Interviewer: The target is a transcriptional regulator of the ArsR family, possibly just one domain of it.

Target sequence: MDVFEAVAEPHRRALLDLLVERERAAGELVACLPDLSQPAVSRHLRILREVGLVEMRPDGQRRMYALRADGLVEIDEWISRYRRYWPTHLDAIERHLADTHGTEKGVQKP
Starting binder: MSERERIEKVAELIEKYGGEAAKALLLFFEIYLILRGLEKRKDPSERDRKAYERIKERHKDLFERFERILELVAS

Co-folded model of the target and the binder:
């Protein structure tokens, strides 16, 4: 499984989002995702470790999970490949937000 | 609006306005969030620090766009 497949799953994104804020104990992660069993959370965390986005560190009796940068190396090339395309789609989102907050000015056309 | 709510709103906008690129943009947005989280860690490993600093600098324009969108959603 590659990094893009790992991040495409919504529960794995939710786990990553929790770890964006700070490192967390396994029990905290399970508590934050009540729709998942503890074995399901453990499986998702293992997948995230395998692709290099999460590390596990023991802290006394706890197992602490934190973000890790190793999986991002593969992504660097992907972002560069799409450099020509992603600005247009972000322009569309920014245009929507400007319309919601008032009159748009100077928006770049695709 | 909390940081989590803003993140969820941006993801909704990407799904709504991203068209055929929505999946790729969601992944790029999640990568941006991971980089932000790594920067906030108190004691990053030297390897992690070098990796996220290099990636952030190379893709600064993309990540500044996501940061701006997050700010706009809150306003």
């Amino acid at each position: 499984m590659d990094v893009f497949e790992a991040v495409a799953e919504p529960h794995r994104r939710a786990l990553l989002d929790l770890l964006v804020e700070r490192e967390r104990a396994a029990g905290e992660l399970v508590a934050c995702l009540p729709d998942l069993s503890q074995p399901a959370v453990s499986r998702h965390l293992r997948i995230l470790r395998e692709v290099g986005l999460v590390e596990m560190r023991p802290d006394g009796q706890r197992r602490m999970y934190a973000l890790r940068a190793d999986g991002l190396v593969e992504i660097d090339e992907w972002i560069s490949r799409y450099r020509r395309y992603w600005p247009t789609h972000l322009d569309a989102i920014e245009r929507h937000l400007a319309d919601t907050h008032g009159t748009e000015k100077g928006v770049q056309k695709p | 609006m909390s940081e989590r709510e803003r993140i969820e709103k941006v993801a909704e906008l990407i799904e709504k306005y991203g068209g055929e690129a929505a999946k790729a943009l969601l992944l790029f947005f999640e990568i941006y969030l991971i980089l932000r989280g790594l920067e906030k860690r108190k004691d990053p490993s030297e390897r992690d620090r070098k990796a996220y600093e290099r990636i952030k600098e190379r893709h600064k324009d993309l990540f500044e766009r996501f940061e701006r969108i997050l700010e706009l959603v809150a306003s």

Structures and outcomes alike are computed, not measured: a change in binding here means that a structure prediction model rates the variant's interface differently. The first step is L27S/L72G, one mutation in the binder's helix 2 and one late in helix 3. How does it do?

Designer: It is computed to be neutral, so the working design stays as it is. Leu27 packs on the target's Phe4 and Val7. Ser27 keeps Phe4, reaches Trp78 and hydrogen-bonds to the backbone of Phe4. Leu72 loses its packing on target Leu97, while the backbone of Gly72 hydrogen-bonds to His101. Perhaps the new polar contacts offset the lost greasy ones.

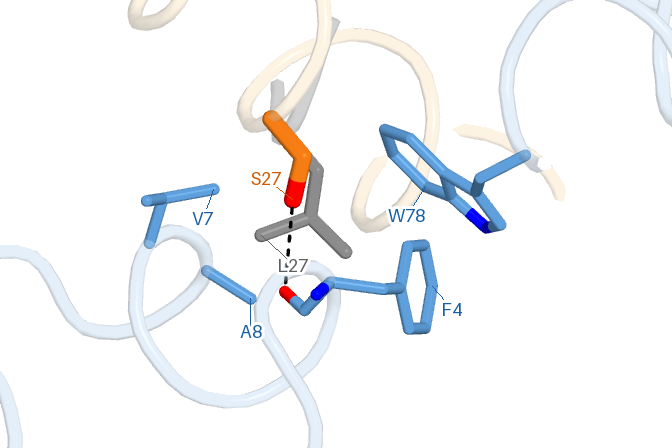
Close-up of L27S, with the old side chain gray, the new one orange and the target's Phe4, Val7, Ala8 and Trp78 in blue. Throughout, dashed lines are the polar contacts of just the one model drawn; the text counts only contacts that most of the models share.

Interviewer: Next is L13I/G18F/D61M: helix 1, the loop after it, and the middle of helix 3. What happens?

Designer: The modelled interaction gets weaker, and the step is dropped. Asp61 has a salt bridge with target Arg83 and packs on Trp86; Met61 holds neither. Ile13 swaps Ile93 for His96 and keeps Leu97. Phe18 packs on His89, Ala92 and Ile93, but the backbone hydrogen bond from Gly18 to His89 is gone. An uncharged Met cannot pair with Arg83, which may be part of the cost.

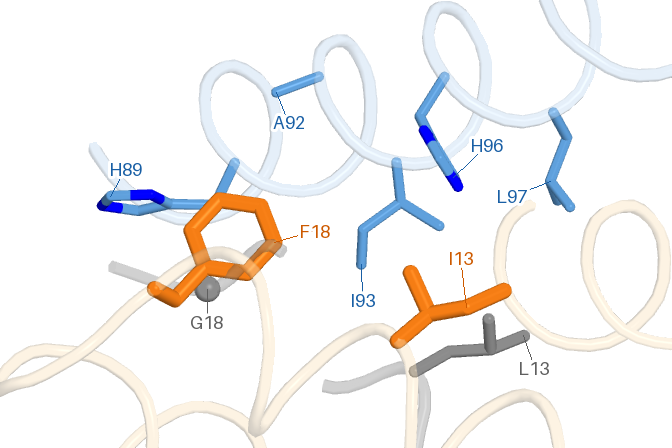
Close-up of L13I and G18F beside the target's His89, Ala92, Ile93, His96 and Leu97.

Interviewer: Position 61 returns in R58N/D61W/R65S, all on helix 3. Does an aromatic side chain do better there?

Designer: Not in this company: the step is computed to be unfavorable, and the working design is unchanged. Trp61 does pack on target Arg83, Trp86 and Pro87. But Asn58 loses the salt bridge Arg58 has with Asp76, and Ser65 keeps only Leu90, giving up salt bridges with Asp91 and Glu94. The likely reason is that lost charge pairing outweighs the added aromatic contact.

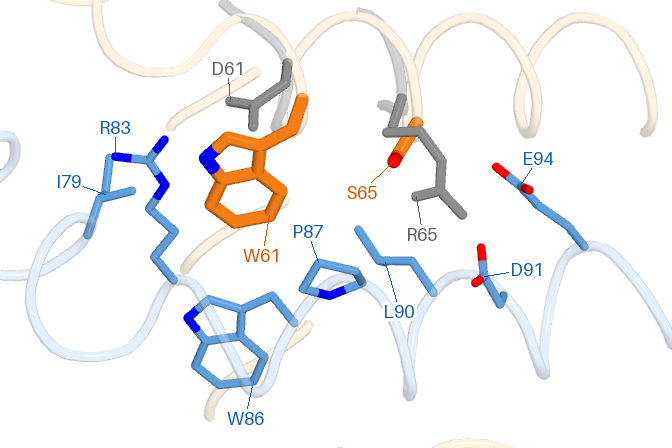
Close-up of R65S and D61W, with the target's Ile79, Arg83, Trp86, Pro87, Leu90, Asp91 and Glu94.

Interviewer: Then L13M/E30D/R58N, spread over all three helices. The changes look mild. Are they?

Designer: The model says no; this one is unfavorable too and is not kept. Asp30 looks fine on paper, still packing on target Val7 and gaining a salt bridge with Arg13. Met13 keeps Ile93 and Leu97 and adds His96. Asn58, however, has only a hydrogen bond to Asp76 where Arg58 has a salt bridge, and the unchanged Tyr17 loses His96. The weaker pairing at 58 is a plausible cause, though the step doesn't isolate it.

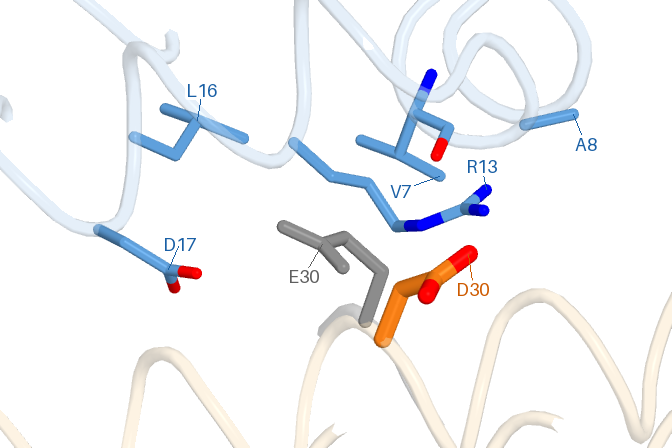
Close-up of E30D near the target's Val7, Ala8, Arg13, Leu16 and Asp17.

Interviewer: What about R4E/Y17K/E67D, two mutations on helix 1 and one on helix 3?

Designer: Neutral, so nothing is carried forward. Positions 4 and 67 have little or no contact with the target before or after. Tyr17 packs on Ile93 and His96 and hydrogen-bonds to His96; Lys17 gives that up and lies against His89 instead. Nearby, Gly18 and Ala21 also lose their contacts with His89. The contacts don't show why these losses cost so little.

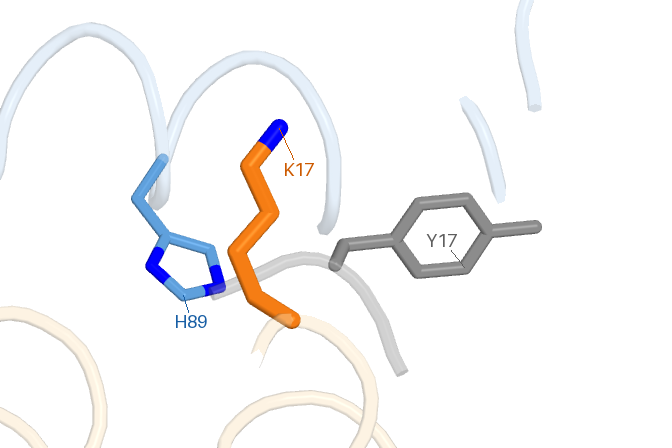
Close-up of Y17K at the target's His89, with the old binder laid onto the new pose.

Interviewer: I55Y/L62F puts two larger aromatic side chains on helix 3. Is bigger better?

Designer: No net change is predicted, and the working design stands. Ile55 packs on target Leu72 and Asp76; Tyr55 loses Leu72 but adds a hydrogen bond to Asp76. Leu62 touches only Trp86, while Phe62 spreads over Arg83, Trp86, Pro87 and Leu90. The wider aromatic contact may be balanced by what is lost at Leu72 and elsewhere.

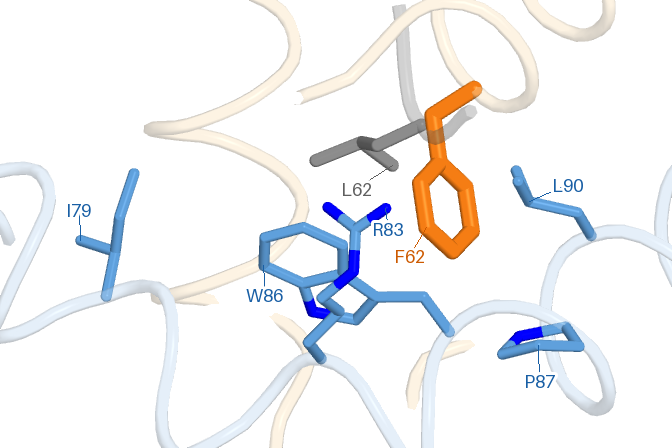
Close-up of L62F among the target's Ile79, Arg83, Trp86, Pro87 and Leu90.

Interviewer: Now I7K/L27M/I34R, which puts two positive charges on helices 1 and 2. How does that fare?

Designer: The modelled interaction gets weaker, and the mutations are set aside. The variant's placement is too uncertain to read new contacts from. In the working design, Ile34 packs on target Leu16, Leu67 and Leu72, Leu27 packs on Phe4 and Val7, and Ile7 is only marginally in contact. Putting a charged Arg among those leucines is probably costly.

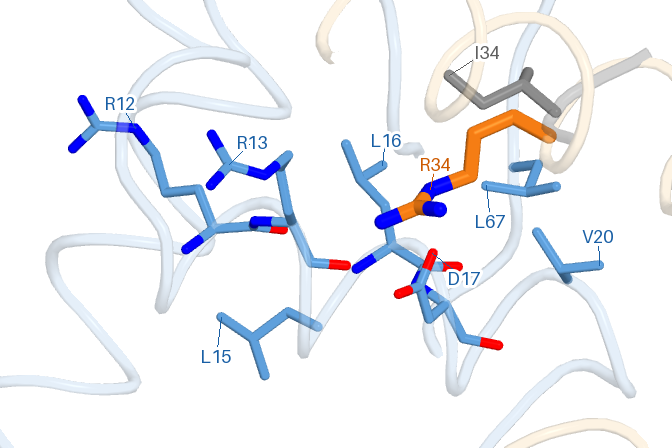
Close-up of I34R, laid onto the earlier design's pose, with the target's Arg12, Arg13, Leu15, Leu16, Asp17, Val20 and Leu67.

Interviewer: R58G/R65E/S75R changes helix 3 and the tail after it. What does the model make of it?

Designer: It is computed to be unfavorable, and again the pose can't be trusted in detail. What is at stake is clear, though: Arg58 pairs with target Asp76, and Arg65 with Asp91 and Glu94. Gly58 has no side chain to pair with, and Glu65 brings a negative charge towards two others, so repulsion is a reasonable inference. The working design keeps both arginines.

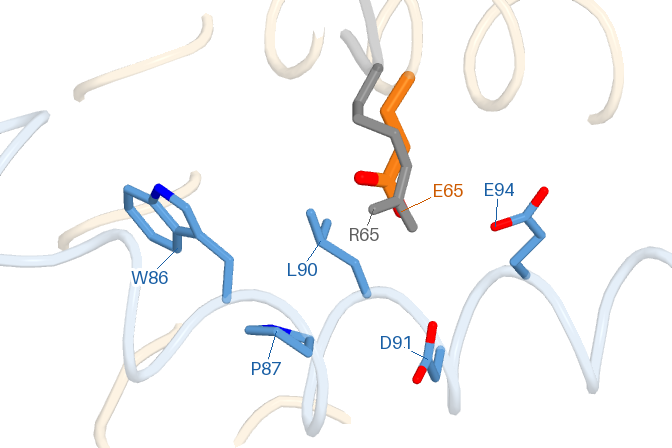
Close-up of R65E facing the target's Trp86, Pro87, Leu90, Asp91 and Glu94.

Interviewer: A24S/G37K/L72R adds polar or charged groups at both ends of helix 2 and late in helix 3. Does the target accept them?

Designer: Very much so: the step is computed to be strongly favorable and becomes the working design. Ala24 has no steady contact, whereas Ser24 packs on target Phe4, Tyr82 and Trp86 and hydrogen-bonds to Trp86. Gly37 hardly contributes, but Lys37 forms salt bridges with Asp17 and Glu21 and packs on Val20. Arg72 keeps Leu97, and its backbone hydrogen-bonds to His101. Matching a positive charge to that acidic pair probably helps, but the three mutations share the credit.

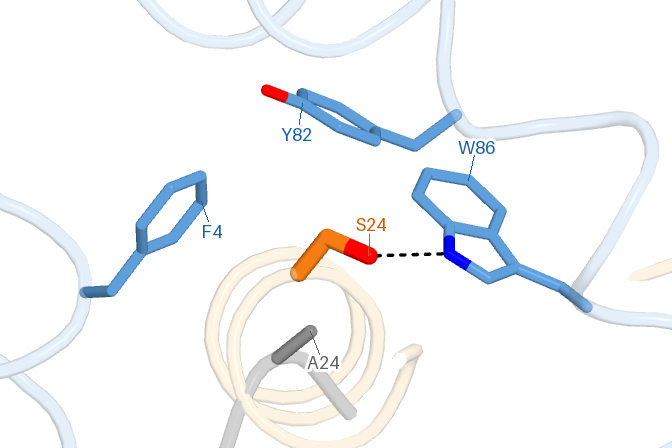
Close-up of A24S with the target's Phe4, Tyr82 and Trp86.

Interviewer: With that design as the base, G18L/K37D/I55K reverses the new charge at 37 and adds one at 55. What follows?

Designer: A large loss. The modelled interaction gets much weaker, the variant has no dependable pose, and the working design holds. Before the change, Lys37 pairs with target Asp17 and Glu21, Ile55 packs on Leu72, Val73 and Asp76, and the backbone of Gly18 hydrogen-bonds to His89. Asp37 would set like charges against each other, a likely contributor, though the step can't separate it from the other two.

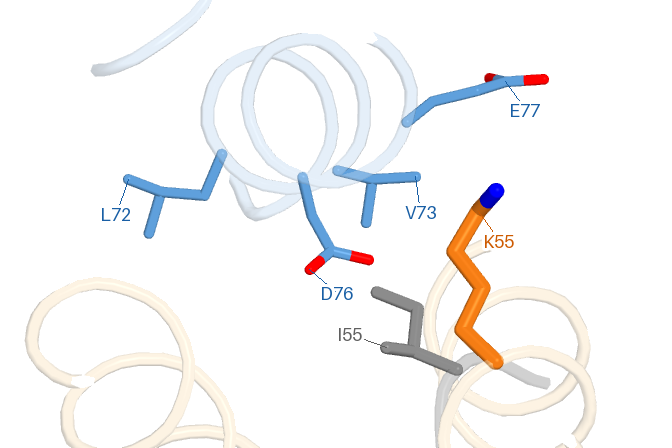
Close-up of I55K near the target's Leu72, Val73, Asp76 and Glu77.

Interviewer: F28M/E30W trades an aromatic for Met and an acid for Trp, both on helix 2. Better or worse?

Designer: Better: the pair is computed to be favorable and is carried forward. The contacts themselves hardly move. Met28 still packs on target Ile79 and Trp86, as Phe28 does. Trp30 keeps Val7 and Arg13 but loses Leu16. Elsewhere, His59 gains Trp86. A large aromatic side chain may suit the surface around Val7 better than a charged one, but the contacts alone don't settle it.

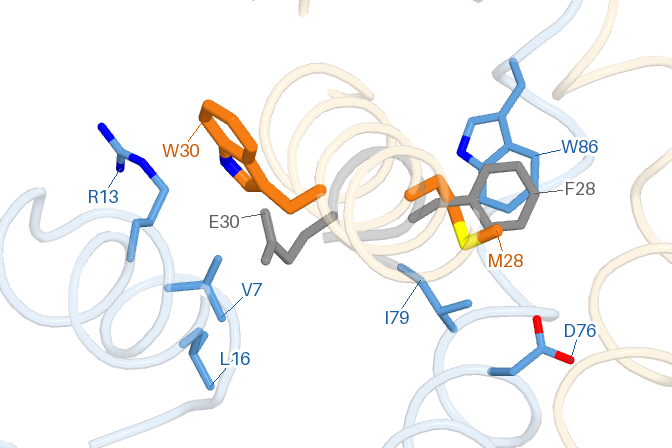
Close-up of E30W and F28M with the target's Val7, Arg13, Leu16, Asp76, Ile79 and Trp86.

Interviewer: I34Y/R47V/L62S comes next, one mutation on helix 2 and two on helix 3. Is there room for a Tyr at 34?

Designer: The step is strongly unfavorable in the model, so it goes no further. Tyr34 does find contacts, packing on target Leu16 and Val20 where Ile34 packs on Val20. The visible losses lie elsewhere: Val47 has no salt bridge with Asp70, and Ser62 merely grazes Trp86, on which Leu62 packs. Losing a charge pair and a greasy contact together could explain much of the drop.

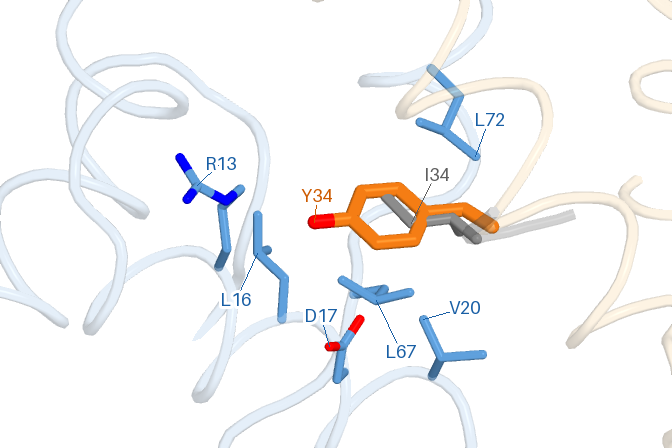
Close-up of I34Y among the target's Arg13, Leu16, Asp17, Val20, Leu67 and Leu72.

Interviewer: I14A/Y17S/S24Y shrinks two side chains on helix 1 and enlarges the Ser at 24. What does that do?

Designer: It weakens the modelled interaction greatly, and the working design remains. Tyr24 packs on target Trp78, Ile79 and Tyr82, but loses Phe4, Trp86 and the hydrogen bond to Trp86. Ser17 keeps a hydrogen bond to His89 yet drops Ala92, Ile93 and His96. Position 14 makes only slight contact either way. The bulk of Tyr may be a poor fit where a small Ser sits well.

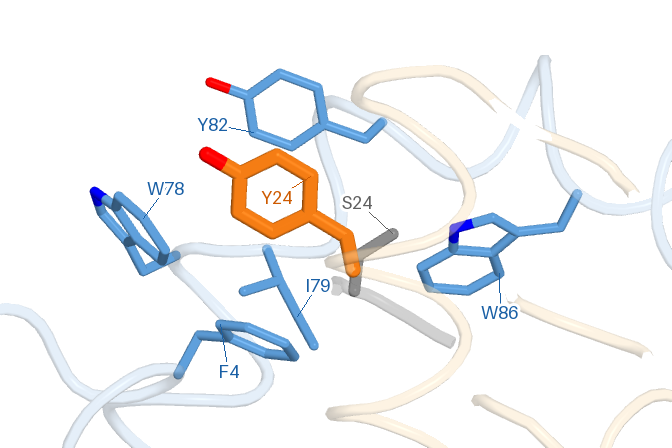
Close-up of S24Y with the target's Phe4, Trp78, Ile79, Tyr82 and Trp86.

Interviewer: L27V/K37M/Y52Q trims a Leu, removes the Lys charge and replaces a Tyr on helix 3. How much does it matter?

Designer: A great deal: the step is computed to be strongly unfavorable and is rejected. Leu27 packs on target Val3, Phe4, Val7, Ile75 and Ile79; Val27 keeps only Phe4. Met37 still packs on Val20 but has no salt bridge with Asp17. Gln52 loses the packing Tyr52 has on Ala69 and Leu72. All three positions lose contact, and less greasy packing plus a missing charge pair is the probable reason.

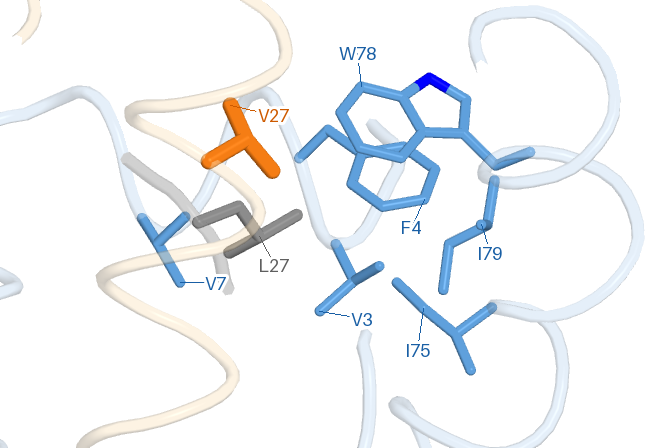
Close-up of L27V near the target's Val3, Phe4, Val7, Ile75, Trp78 and Ile79.

Interviewer: Position 17 comes up again in Y17Q/L62V/S75Q, along with helix 3 and the tail. Does Gln fare differently from Ser?

Designer: This step is favorable, and its three mutations join the working design. Gln17 hydrogen-bonds to target His89 and packs on it, giving up Ala92, Ile93 and His96. Val62 moves from Trp86 to Leu90, and the backbone of residue 75 now hydrogen-bonds to His101. Ser17 has the same His89 contacts in a losing step, so they can't be the whole story. The contacts don't fully explain the gain.

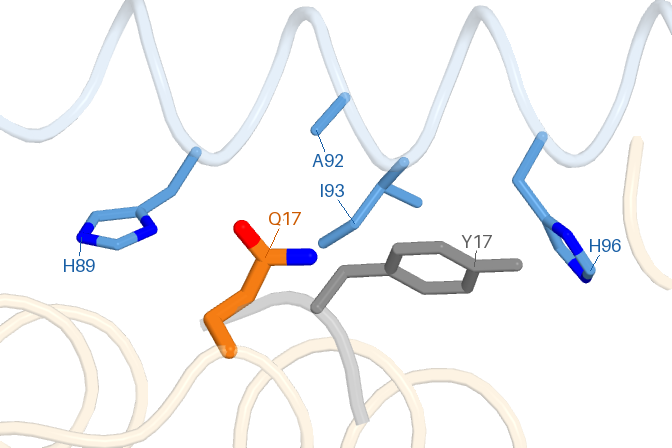
Close-up of Y17Q with the target's His89, Ala92, Ile93 and His96.

Interviewer: A21S/M28F/W30E restores the original residues at 28 and 30 and adds a Ser at 21. Does the design miss its Met and Trp?

Designer: It seems to: the modelled interaction gets weaker, and Met28 and Trp30 stay. Phe28 makes the same contacts as Met28, with target Ile79 and Trp86. Glu30 keeps Val7 and Arg13 but loses Phe4 and Ala8. Ser21 still packs on Tyr85 and even gains a hydrogen bond to His89. The smaller, charged Glu covering less of the greasy surface is the likeliest reason.

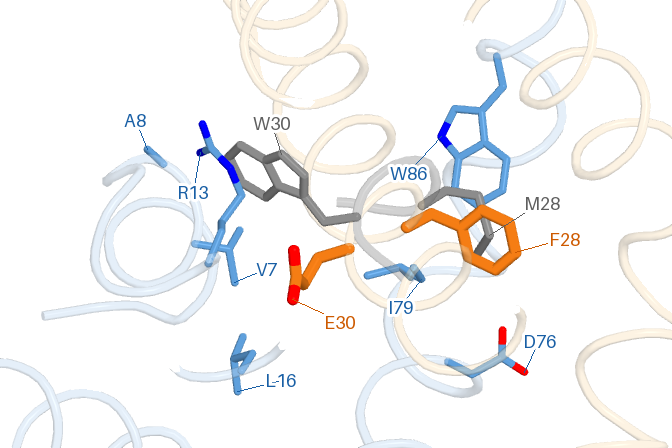
Close-up of W30E and M28F with the target's Val7, Ala8, Arg13, Leu16, Asp76, Ile79 and Trp86.

Interviewer: And L26E/F66H/I69H, which puts polar groups at three greasy positions on helices 2 and 3?

Designer: Strongly unfavorable, and not adopted. Glu26 loses the packing Leu26 has on target Phe4, and His66 loses Phe66's contact with Leu90. His69 does better, keeping Ile93 and Glu94 while adding Leu97 and a hydrogen bond to Glu94. Polar side chains are probably poor substitutes for greasy ones at 26 and 66.

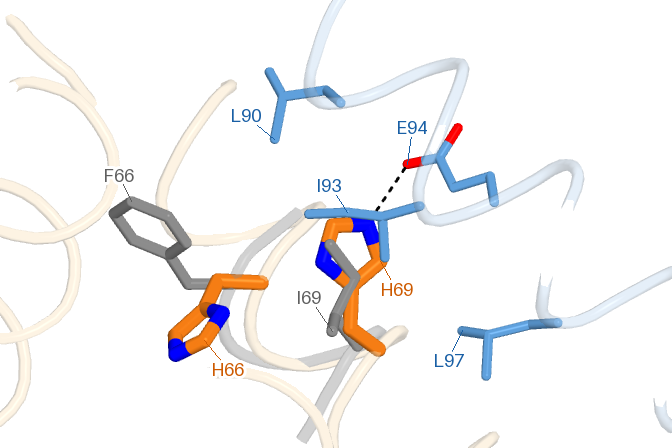
Close-up of I69H and F66H with the target's Leu90, Ile93, Glu94 and Leu97.

Interviewer: That was the last step. Which design comes out best?

Designer: The one that Y17Q/L62V/S75Q produces, on top of A24S/G37K/L72R and F28M/E30W. Against the starting binder it is computed to be strongly favorable, with a confidently predicted interface. Whether it really binds is unknown.

Final design: MSERERIEKVAELIEKQGGEAAKSLLLMFWIYLILRKLEKRKDPSERDRKAYERIKERHKDVFERFERILERVAQ

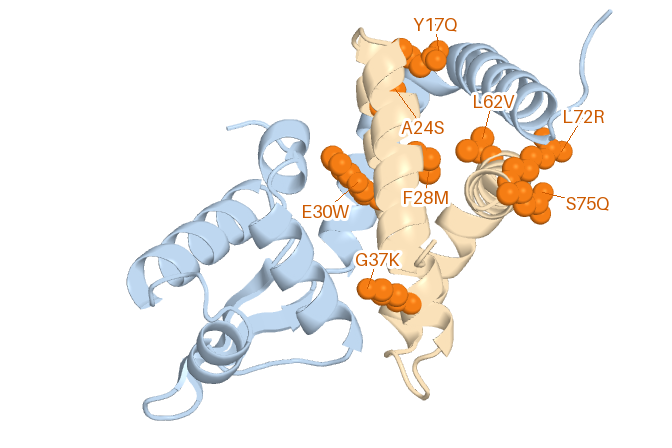
The whole final complex, with the target in pale blue, the binder in pale orange and the side chains that differ from the start as orange spheres.

Interviewer: So what does this target want from a binder?

Designer: The predictions favor a greasy core with matched charges around it. On helix 2, Leu26, Leu27, Met28 and Trp30 cover target Phe4, Val7, Trp78, Ile79 and Trp86. Leu27 carries a caveat, since Ser there is neutral in one pairing. Ile34 is best left greasy: both Arg and Tyr appear there only in losing steps. On helix 3, Tyr52, Ile55, Phe66 and Ile69 extend the core over Ala69, Leu72, Leu90 and Ile93. Tyr is tolerated at 55 in a neutral step, whereas Lys there is part of a large loss.

Interviewer: And the charges?

Designer: The target's acidic residues call for positive partners: Lys37 for Asp17, Arg58 for Asp76, and Arg65 for Asp91 and Glu94. Every step that replaces one of these three is unfavorable, though always alongside other mutations. At 24, a small Ser that can hydrogen-bond to Trp86 looks better than a bulky Tyr. Position 17 is less clear: Gln is in a winning step, Lys in a neutral one and Ser in a losing one.

Interviewer: What should a designer avoid?

Designer: Negative charge facing Asp17, Asp91 or Glu94, and polar or charged groups placed in the greasy core. It is also wise not to judge by contacts alone, because some steps that gain them still come out weaker. And since the mutations come in groups, each of these lessons is a leaning of the model, best tested one position at a time.